Client: The target is a DUF302 domain-containing protein from Pseudomonadota: MVNGVAKHRSHHPAKETADRLAASVSQHGQTLLARIDHSAAAKKAGLELRPTEVLFFGNPNVGTLLMQQSQEIGLELPLRVLVWEDEQGVAWVAHLDLDWLVSQYGIASAVQPTLDKMSAMLKAVLEEATGEQCL

The starting nanobody is: QVQLQESGGGLVQAGGSLRLSCAASGRTFSDYAMGWFRQAPGKEREFVAAISATGTYTNYADSVKGRFTISRDNAKNTVYLQMNSLKPEDTAVYYCAARKVFSSDYNKLYWGQGTQVTVSS

Co-folded model of the target and the binder:
């Protein structure tokens, strides 16, 4: 369940992290397809949830190449990034590890050049969203 | 996994300069945030400097700001620490460290073997 999840701390508040992520996605050749604010939805339902958002983004020129090897990987596309604030007020991002994901569908060797490009894009977008990345 | 090897340490007079290098072996060096730590005898290992995987962001310990500069050359799989205006209190073993960013292995730090820097007065 937690296997395959990459998780990283943000130096910015959760809302700002999500806003930066949305802006960076567009600058890296991706389309922001959905931005779901779980805490806003919880508030409308009369419930409490610390800031929690998920952003869905993709590029069909890339996602199609994966699905041509396994249509079933489409269950996990487009890519998404979760952004939230924990009980200590620390902001986090999480997403599936792309190498792990394609290996689960048995297509890693067939899509390696595409996977390398997706990984480079995702790393850049996440670093811009979370700010300074120290050890 | 990534393997790290430091070089460039040595003996230098106070006020002098040294440049440390850390060569990384293995694939995907550009997936790693890199940094330098140091440890003086009888003390805990302490943070010195870090640089993001893309090289866009750097961070320094207060004790070295303005004197030390971290940089990276992803084509050569190498990270550098330029140390200027060295003081005797900079004397330590300097360790290169790496962390694979935005992967499921994000909790693991990889360490080099260390290189000795000795600053004499």
């Amino acid at each position: 369940m937690v296997n395959g999840v990459a998780k990283h701390r943000s130096h910015h508040p959760a809302k700002e992290t999500a806003d930066r992520l949305a802006a960076s996605v567009s600058q890296h050749g991706q389309t922001l397809l959905a931005r779901i604010d779980h805490s806003a939805a919880a508030k409308k339902a009369g419930l409490e949830l610390r800031p929690t958002e998920v952003l869905f983004f993709g590029n069909p020129n890339v996602g199609t190449l994966l699905m041509q090897q396994s249509q079933e990987i489409g269950l996990e596309l487009p890519l998404r990034v979760l952004v939230w604030e924990d009980e200590q007020g620390v902001a986090w991002v999480a997403h599936l590890d792309l190498d792990w994901l394609v290996s689960q569908y048995g297509i890693a060797s067939a899509v390696q050049p595409t996977l390398d490009k997706m990984s480079a894009m995702l790393k850049a977008v996440l670093e811009e969203a979370t700010g300074e990345q120290c050890l | 996994q990534v393997q790290l090897q430091e070089s460039g340490g040595g003996l230098v007079q106070a006020g002098g300069s040294l440049r440390l290098s850390c060569a990384a072996s293995g694939r995907t060096f550009s997936d790693y945030a890199m940094g330098w730590f140091r440890q003086a005898p009888g003390k805990e290992r302490e943070f010195v400097a870090a640089i993001s995987a893309t090289g866009t962001y750097t961070n320094y310990a207060d004790s070295v700001k303005g004197r030390f500069t971290i940089s990276r050359d992803n084509a050569k799989n190498t990270v550098y620490l330029q140390m200027n205006s060295l003081k005797p209190e900079d004397t330590a073993v300097y360790y290169c460290a790496a962390r694979k960013v935005f992967s499921s292995d994000y909790n693991k730090l990889y360490w080099g073997q260390g290189t000795q820097v000795t600053v004499s007065s």

Consultant: All structures and binding effects here come from computation, not measurement.

Client: Numbering each chain sequentially, what does p.Gly35Ser do in the nanobody's CDR1?

Consultant: Gly35 has no assignable contacts, since the starting design, our first reference, lacks a reliable pose. The edit is computed to be unfavorable. The mutant also lacks one, leaving the cause unclear.

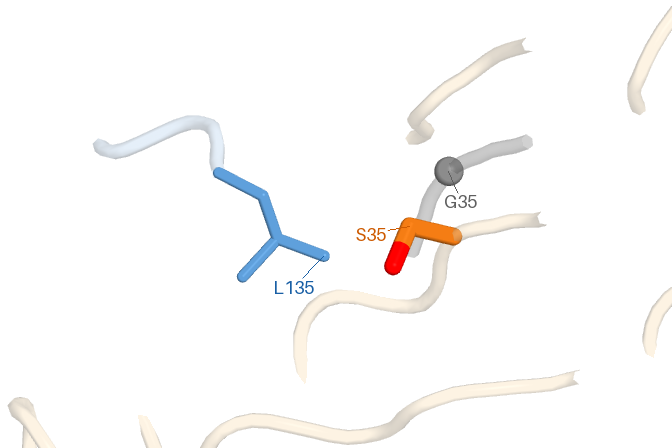
The p.Gly35Ser site near target Leu135, with the old residue gray, the new orange and the target blue. Each close-up shows one of several predicted models, with close polar atoms joined by dashes; the text counts only contacts that most of the models share.

Client: And p.Tyr106Ile in CDR3?

Consultant: Tyr106's partners are likewise unknown. Predicted binding is essentially unchanged, so the reference stays. Ile106 only grazes target His8.

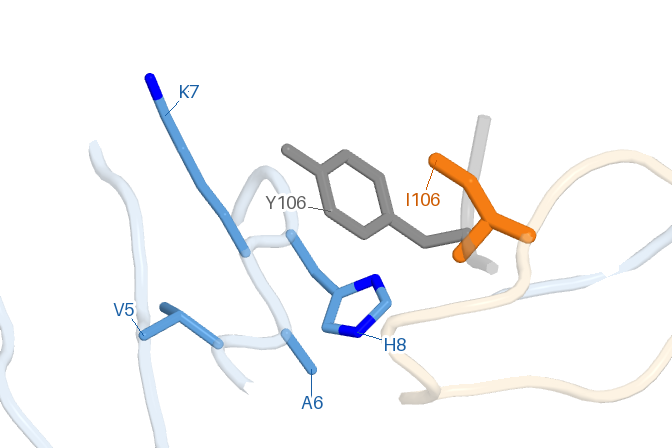
The p.Tyr106Ile edit beside target Val5, Ala6, Lys7 and His8.

Client: What about p.Asp31Glu in CDR1?

Consultant: Asp31 has no defined contacts yet. This mutant is inferior by the score, and no dependable pose emerges to explain why.

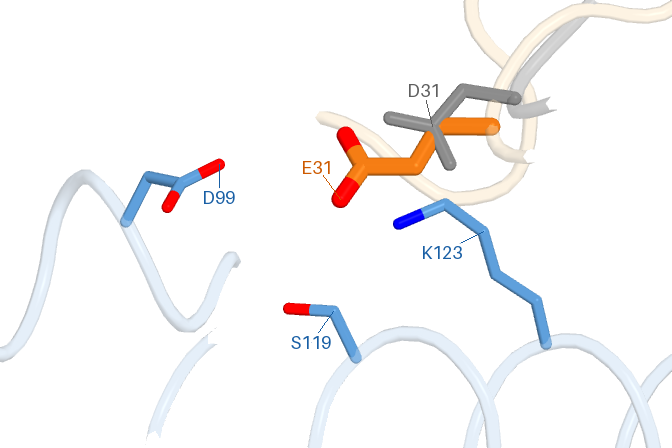
The p.Asp31Glu edit with target Asp99, Ser119 and Lys123.

Client: And p.Ala98Tyr in CDR3?

Consultant: Ala98 cannot be placed against the target either. Tyrosine is predicted to diminish binding. Its bulk may fit poorly, but the pose remains uncertain.

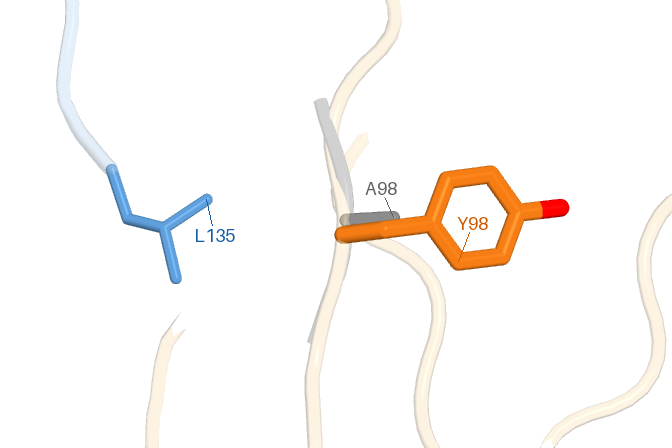
The p.Ala98Tyr edit with target Leu135.

Client: How does p.Tyr106Glu fare?

Consultant: It replaces the same unplaced CDR3 tyrosine. The edit is predicted to boost binding, and this mutant becomes the reference. The complex now has a defined pose, with Glu106 hydrogen-bonding to His8 on a target strand. A carboxylate probably suits that histidine better than a bulky phenol or nonpolar isoleucine does.

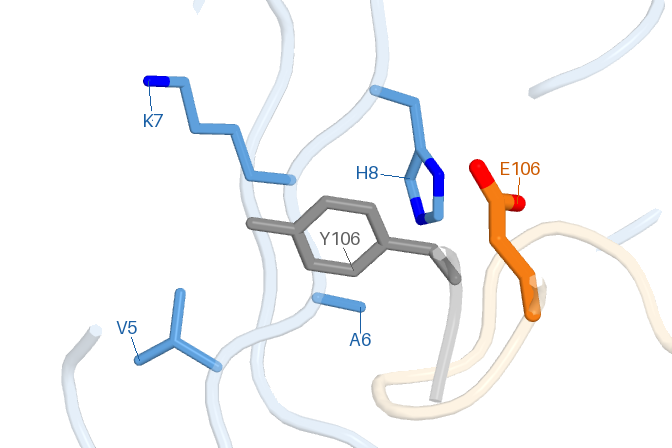
The p.Tyr106Glu edit beside target Val5, Ala6, Lys7 and His8.

Client: What of p.Thr56Leu in CDR2?

Consultant: Thr56 brushes target Glu127. The edit is computed to be neutral and is not kept. Leu56 only skims target Glu127 and Glu128, suggesting a peripheral position. Elsewhere, binder Arg99 trades its salt bridge with target Glu132 for a hydrogen bond to the Cys134 backbone.

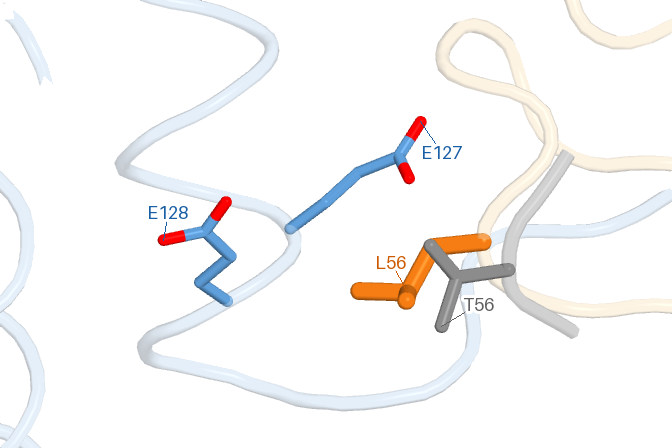
The p.Thr56Leu edit with target Glu127 and Glu128.

Client: Suppose CDR2 takes p.Ile51Thr, p.Thr54Met and p.Tyr57His together?

Consultant: Ile51 lightly contacts target Cys134. Thr54 lies against target Ala124 and Glu127, hydrogen-bonding to the latter, while Tyr57 rests on target Glu127 and Gly131. The combination is computed to be unfavorable. The pose becomes unreliable, perhaps partly because methionine lacks threonine's hydroxyl, though no edit is isolated.

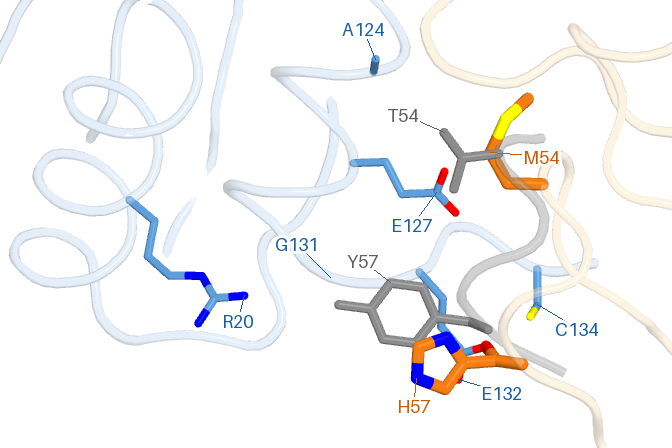
The p.Tyr57His and p.Thr54Met edits with target residues including Ala124, Glu127 and Gly131.

Client: And p.Ala33Gly, p.Ser52Tyr and p.Ser103Thr, one in each CDR?

Consultant: Ala33 just reaches target Leu135, while Ser52 and Ser103 hydrogen-bond to target Glu127 and Asp97, respectively. By the score, this mutant is far inferior. No trustworthy pose remains. Tyrosine may be too large for Ser52's place, but either other edit could contribute.

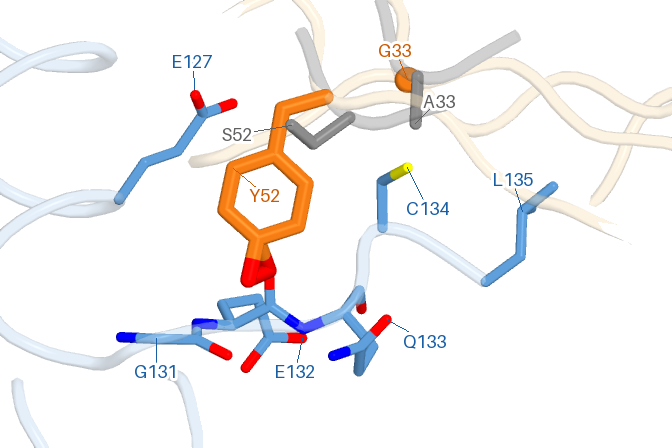
The p.Ser52Tyr and p.Ala33Gly edits with target Glu127 and Gly131 through Leu135.

Client: What happens with p.Arg27Val, p.Ser104Phe and p.Glu106Tyr?

Consultant: In CDR1, Arg27 leans on target Gln112 and forms a salt bridge with Asp116. In CDR3, Ser104 hydrogen-bonds to target Asp97, and Glu106 to His8. The set is predicted to diminish binding greatly. The pose is lost, which fits the return to the starting Tyr106, although the other edits also remove polar contacts.

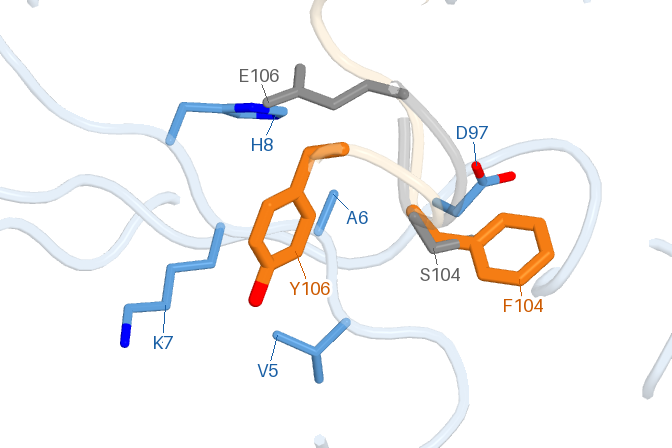
The p.Ser104Phe and p.Glu106Tyr edits with target Val5 through His8 and Asp97.

Client: How about p.Ala50Leu, p.Val101Thr and p.Glu106Ser?

Consultant: Ala50 in CDR2 nestles against target Cys134 and Leu135. In CDR3, Val101 meets target Glu132, and Glu106 holds His8. Together the edits are computed to be unfavorable. The nanobody's placement becomes uncertain; serine may be too short to reach His8, but its share cannot be separated out.

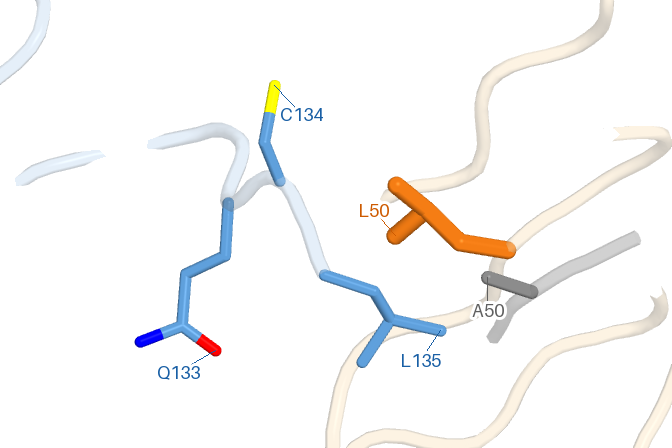
The p.Ala50Leu edit with target Gln133, Cys134 and Leu135.

Client: And p.Ala33Trp alone?

Consultant: Ala33 in CDR1 makes only glancing contact with target Leu135. Tryptophan is predicted to diminish binding. The mutant has no settled pose, possibly because the large indole crowds the target's C-terminal tail.

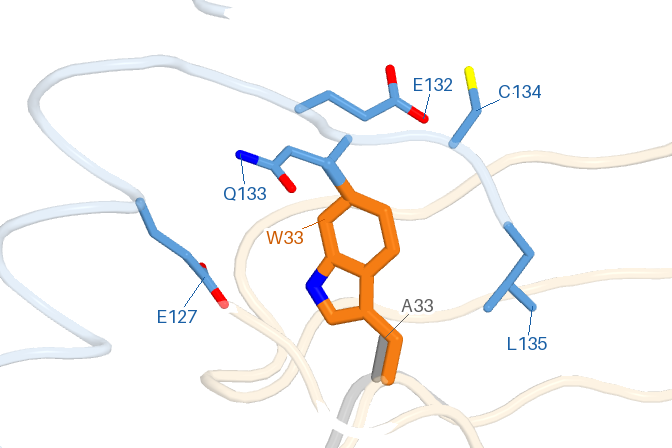
The p.Ala33Trp edit with target Glu127 and Glu132 through Leu135.

Client: What do p.Arg27Ser, p.Thr28Lys and p.Ala53Met do?

Consultant: Arg27 and Thr28 in CDR1 both contact target Asp116, and the Ala53 backbone in CDR2 hydrogen-bonds to target Glu127. The mutant is about level by the score, so the reference stands. Ser27 loses steady contact, but Lys28 takes over the salt bridge. Met53 adds packing against target Lys123 and Glu127, while binder Asp31 loses its contacts with target Ser119 and Lys123. Gains and losses plausibly cancel.

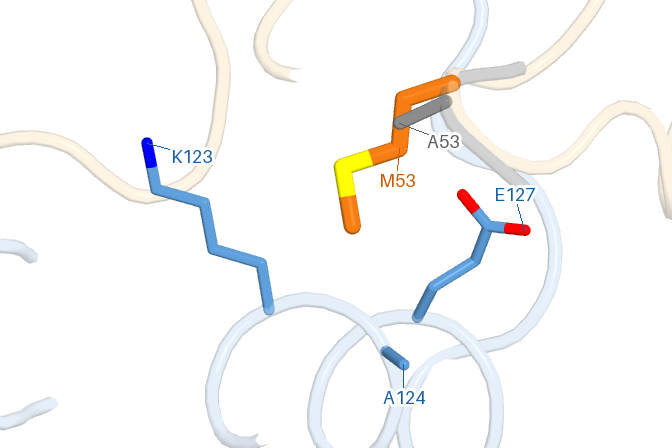
The p.Ala53Met edit with target Lys123, Ala124 and Glu127.

Client: And p.Leu109Asp in CDR3?

Consultant: Leu109 grazes target Leu135. Aspartate is computed to be unfavorable. It finds no lasting partner, binder Ala50 loses contact with Leu135, and binder Arg99 shifts onto Leu135, giving up its salt bridge with target Glu132. The added charge may unsettle the surface facing the tail.

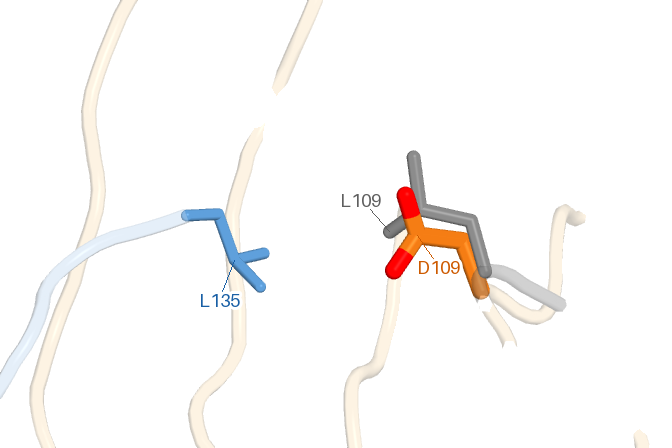
The p.Leu109Asp edit with target Leu135.

Client: What about p.Ser104Leu?

Consultant: Ser104 in CDR3 hydrogen-bonds to target Asp97 through both backbone and side chain. This mutant is superior by the score and becomes the reference. Leu104 keeps the backbone bond and packs against target Gly4, Val5, Ala6, Asp97 and Trp100. Covering this largely nonpolar patch probably outweighs the lost hydrogen bonds from binder Ser103 and Ser104. The binder's Val101 backbone also gains a bond to target Lys123.

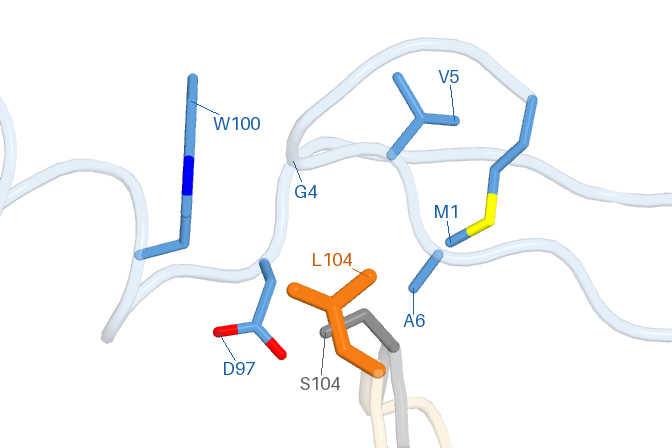
The p.Ser104Leu edit with target Met1, Gly4, Val5, Ala6, Asp97 and Trp100.

Client: And p.Ala33Met, p.Leu104Thr and p.Leu109Val?

Consultant: Ala33 now rests on target Cys134, Leu104 covers that patch, and Leu109 skims target Leu135. These edits are predicted to diminish binding sharply. Thr104 reaches only target Ala6 and Asp97, without the backbone bond. Val109 loses steady contact, and binder Thr28 leaves target Asp116, although Met33 adds Leu135. Reduced coverage at 104 is a plausible cause, but it is not isolated.

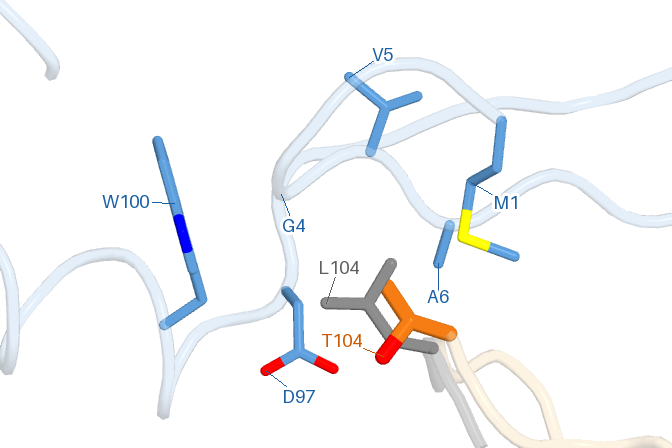
The p.Leu104Thr edit with target residues including Ala6, Asp97 and Trp100.

Client: How do p.Thr28Asn, p.Asp31Val and p.Ala53Leu fare?

Consultant: These CDR1 and CDR2 residues face a helical stretch of the target. Thr28 touches its Asp116, Asp31 hydrogen-bonds to its Ser119 and meets Lys123, and the Ala53 backbone bonds to its Glu127. The combination is computed to be favorable and becomes the reference.

Asn28 adds a hydrogen bond to the target's Asp116 backbone. Val31 sits against target Ser119, Ala120 and Lys123, while Leu53 covers target Lys123 and Ala124 and keeps its backbone bond. Nonpolar side chains likely suit these alanines and the lysine's hydrocarbon stem, despite binder Thr54 losing a backbone bond to Glu127. No single edit can take the credit.

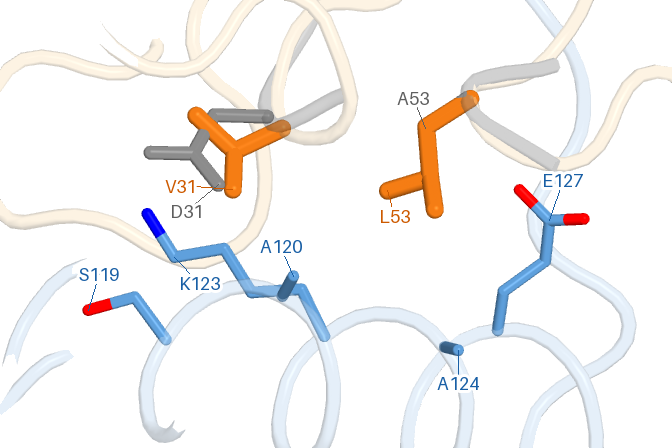
The p.Asp31Val and p.Ala53Leu edits with target Ser119, Ala120, Lys123, Ala124 and Glu127.

Client: And p.Ala50Met in CDR2?

Consultant: Ala50 contacts target Cys134 and Leu135. Predicted binding hardly moves, so alanine stays. Met50 also reaches target Gln133, apparently to little benefit.

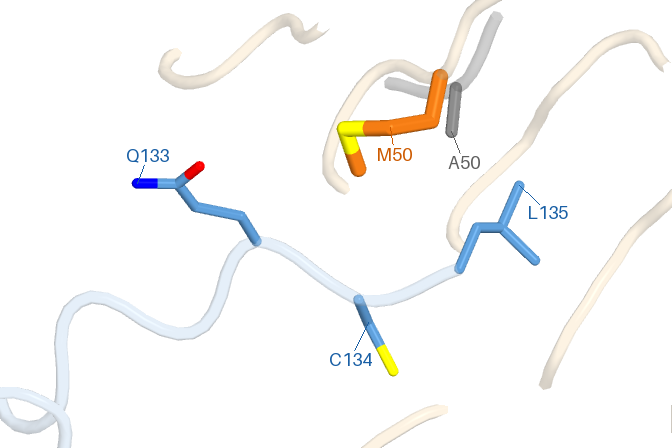
The p.Ala50Met edit with target Gln133, Cys134 and Leu135.

Client: Which design is best overall?

Consultant: The one carrying p.Thr28Asn, p.Asp31Val, p.Ala53Leu, p.Ser104Leu and p.Tyr106Glu. It is far superior to the start by the score, with a confidently predicted interface.

Its sequence is: QVQLQESGGGLVQAGGSLRLSCAASGRNFSVYAMGWFRQAPGKEREFVAAISLTGTYTNYADSVKGRFTISRDNAKNTVYLQMNSLKPEDTAVYYCAARKVFSLDENKLYWGQGTQVTVSS

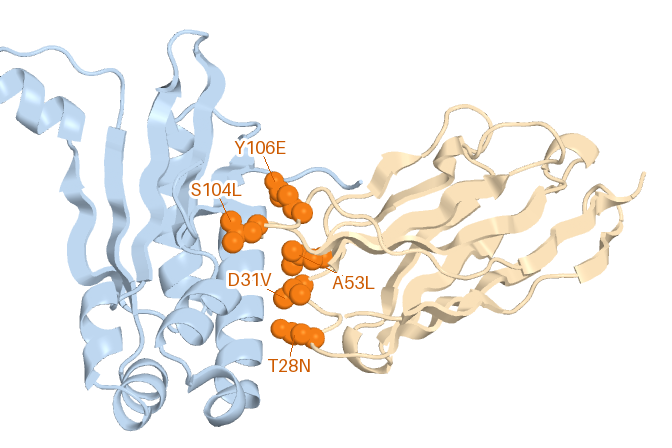
The final complex, with the target pale blue, the binder pale orange and the changed side chains as orange spheres.

Client: What does this target want from a binder?

Consultant: The predictions most clearly favor two CDR3 features, each supported by a single edit: glutamate at 106 for target His8, and leucine at 104 for the patch around target Ala6 and Trp100. Nearby, binder Lys100 pairs with target Asp99, and Phe102 packs against target His8, Lys123, Leu126 and Glu127, though neither is varied.

Along the helical face, they favor Asn28 with nonpolar Val31 and Leu53, as a set. They also support keeping a positive charge near target Asp116, supplied by Arg27, and the small hydroxyl residues Ser52 and Thr54 bonded to target Glu127, with binder Tyr57 alongside.

They disfavor tryptophan at 33 and aspartate at 109, near the target's tail, and, in the starting design, Ser35, Glu31 and Tyr98. Combinations that strip hydrogen bonds from target His8 or side-chain hydroxyls from around Glu127 are also predicted to diminish binding, while extra bulk at binder 50 or 56 brings no computed gain.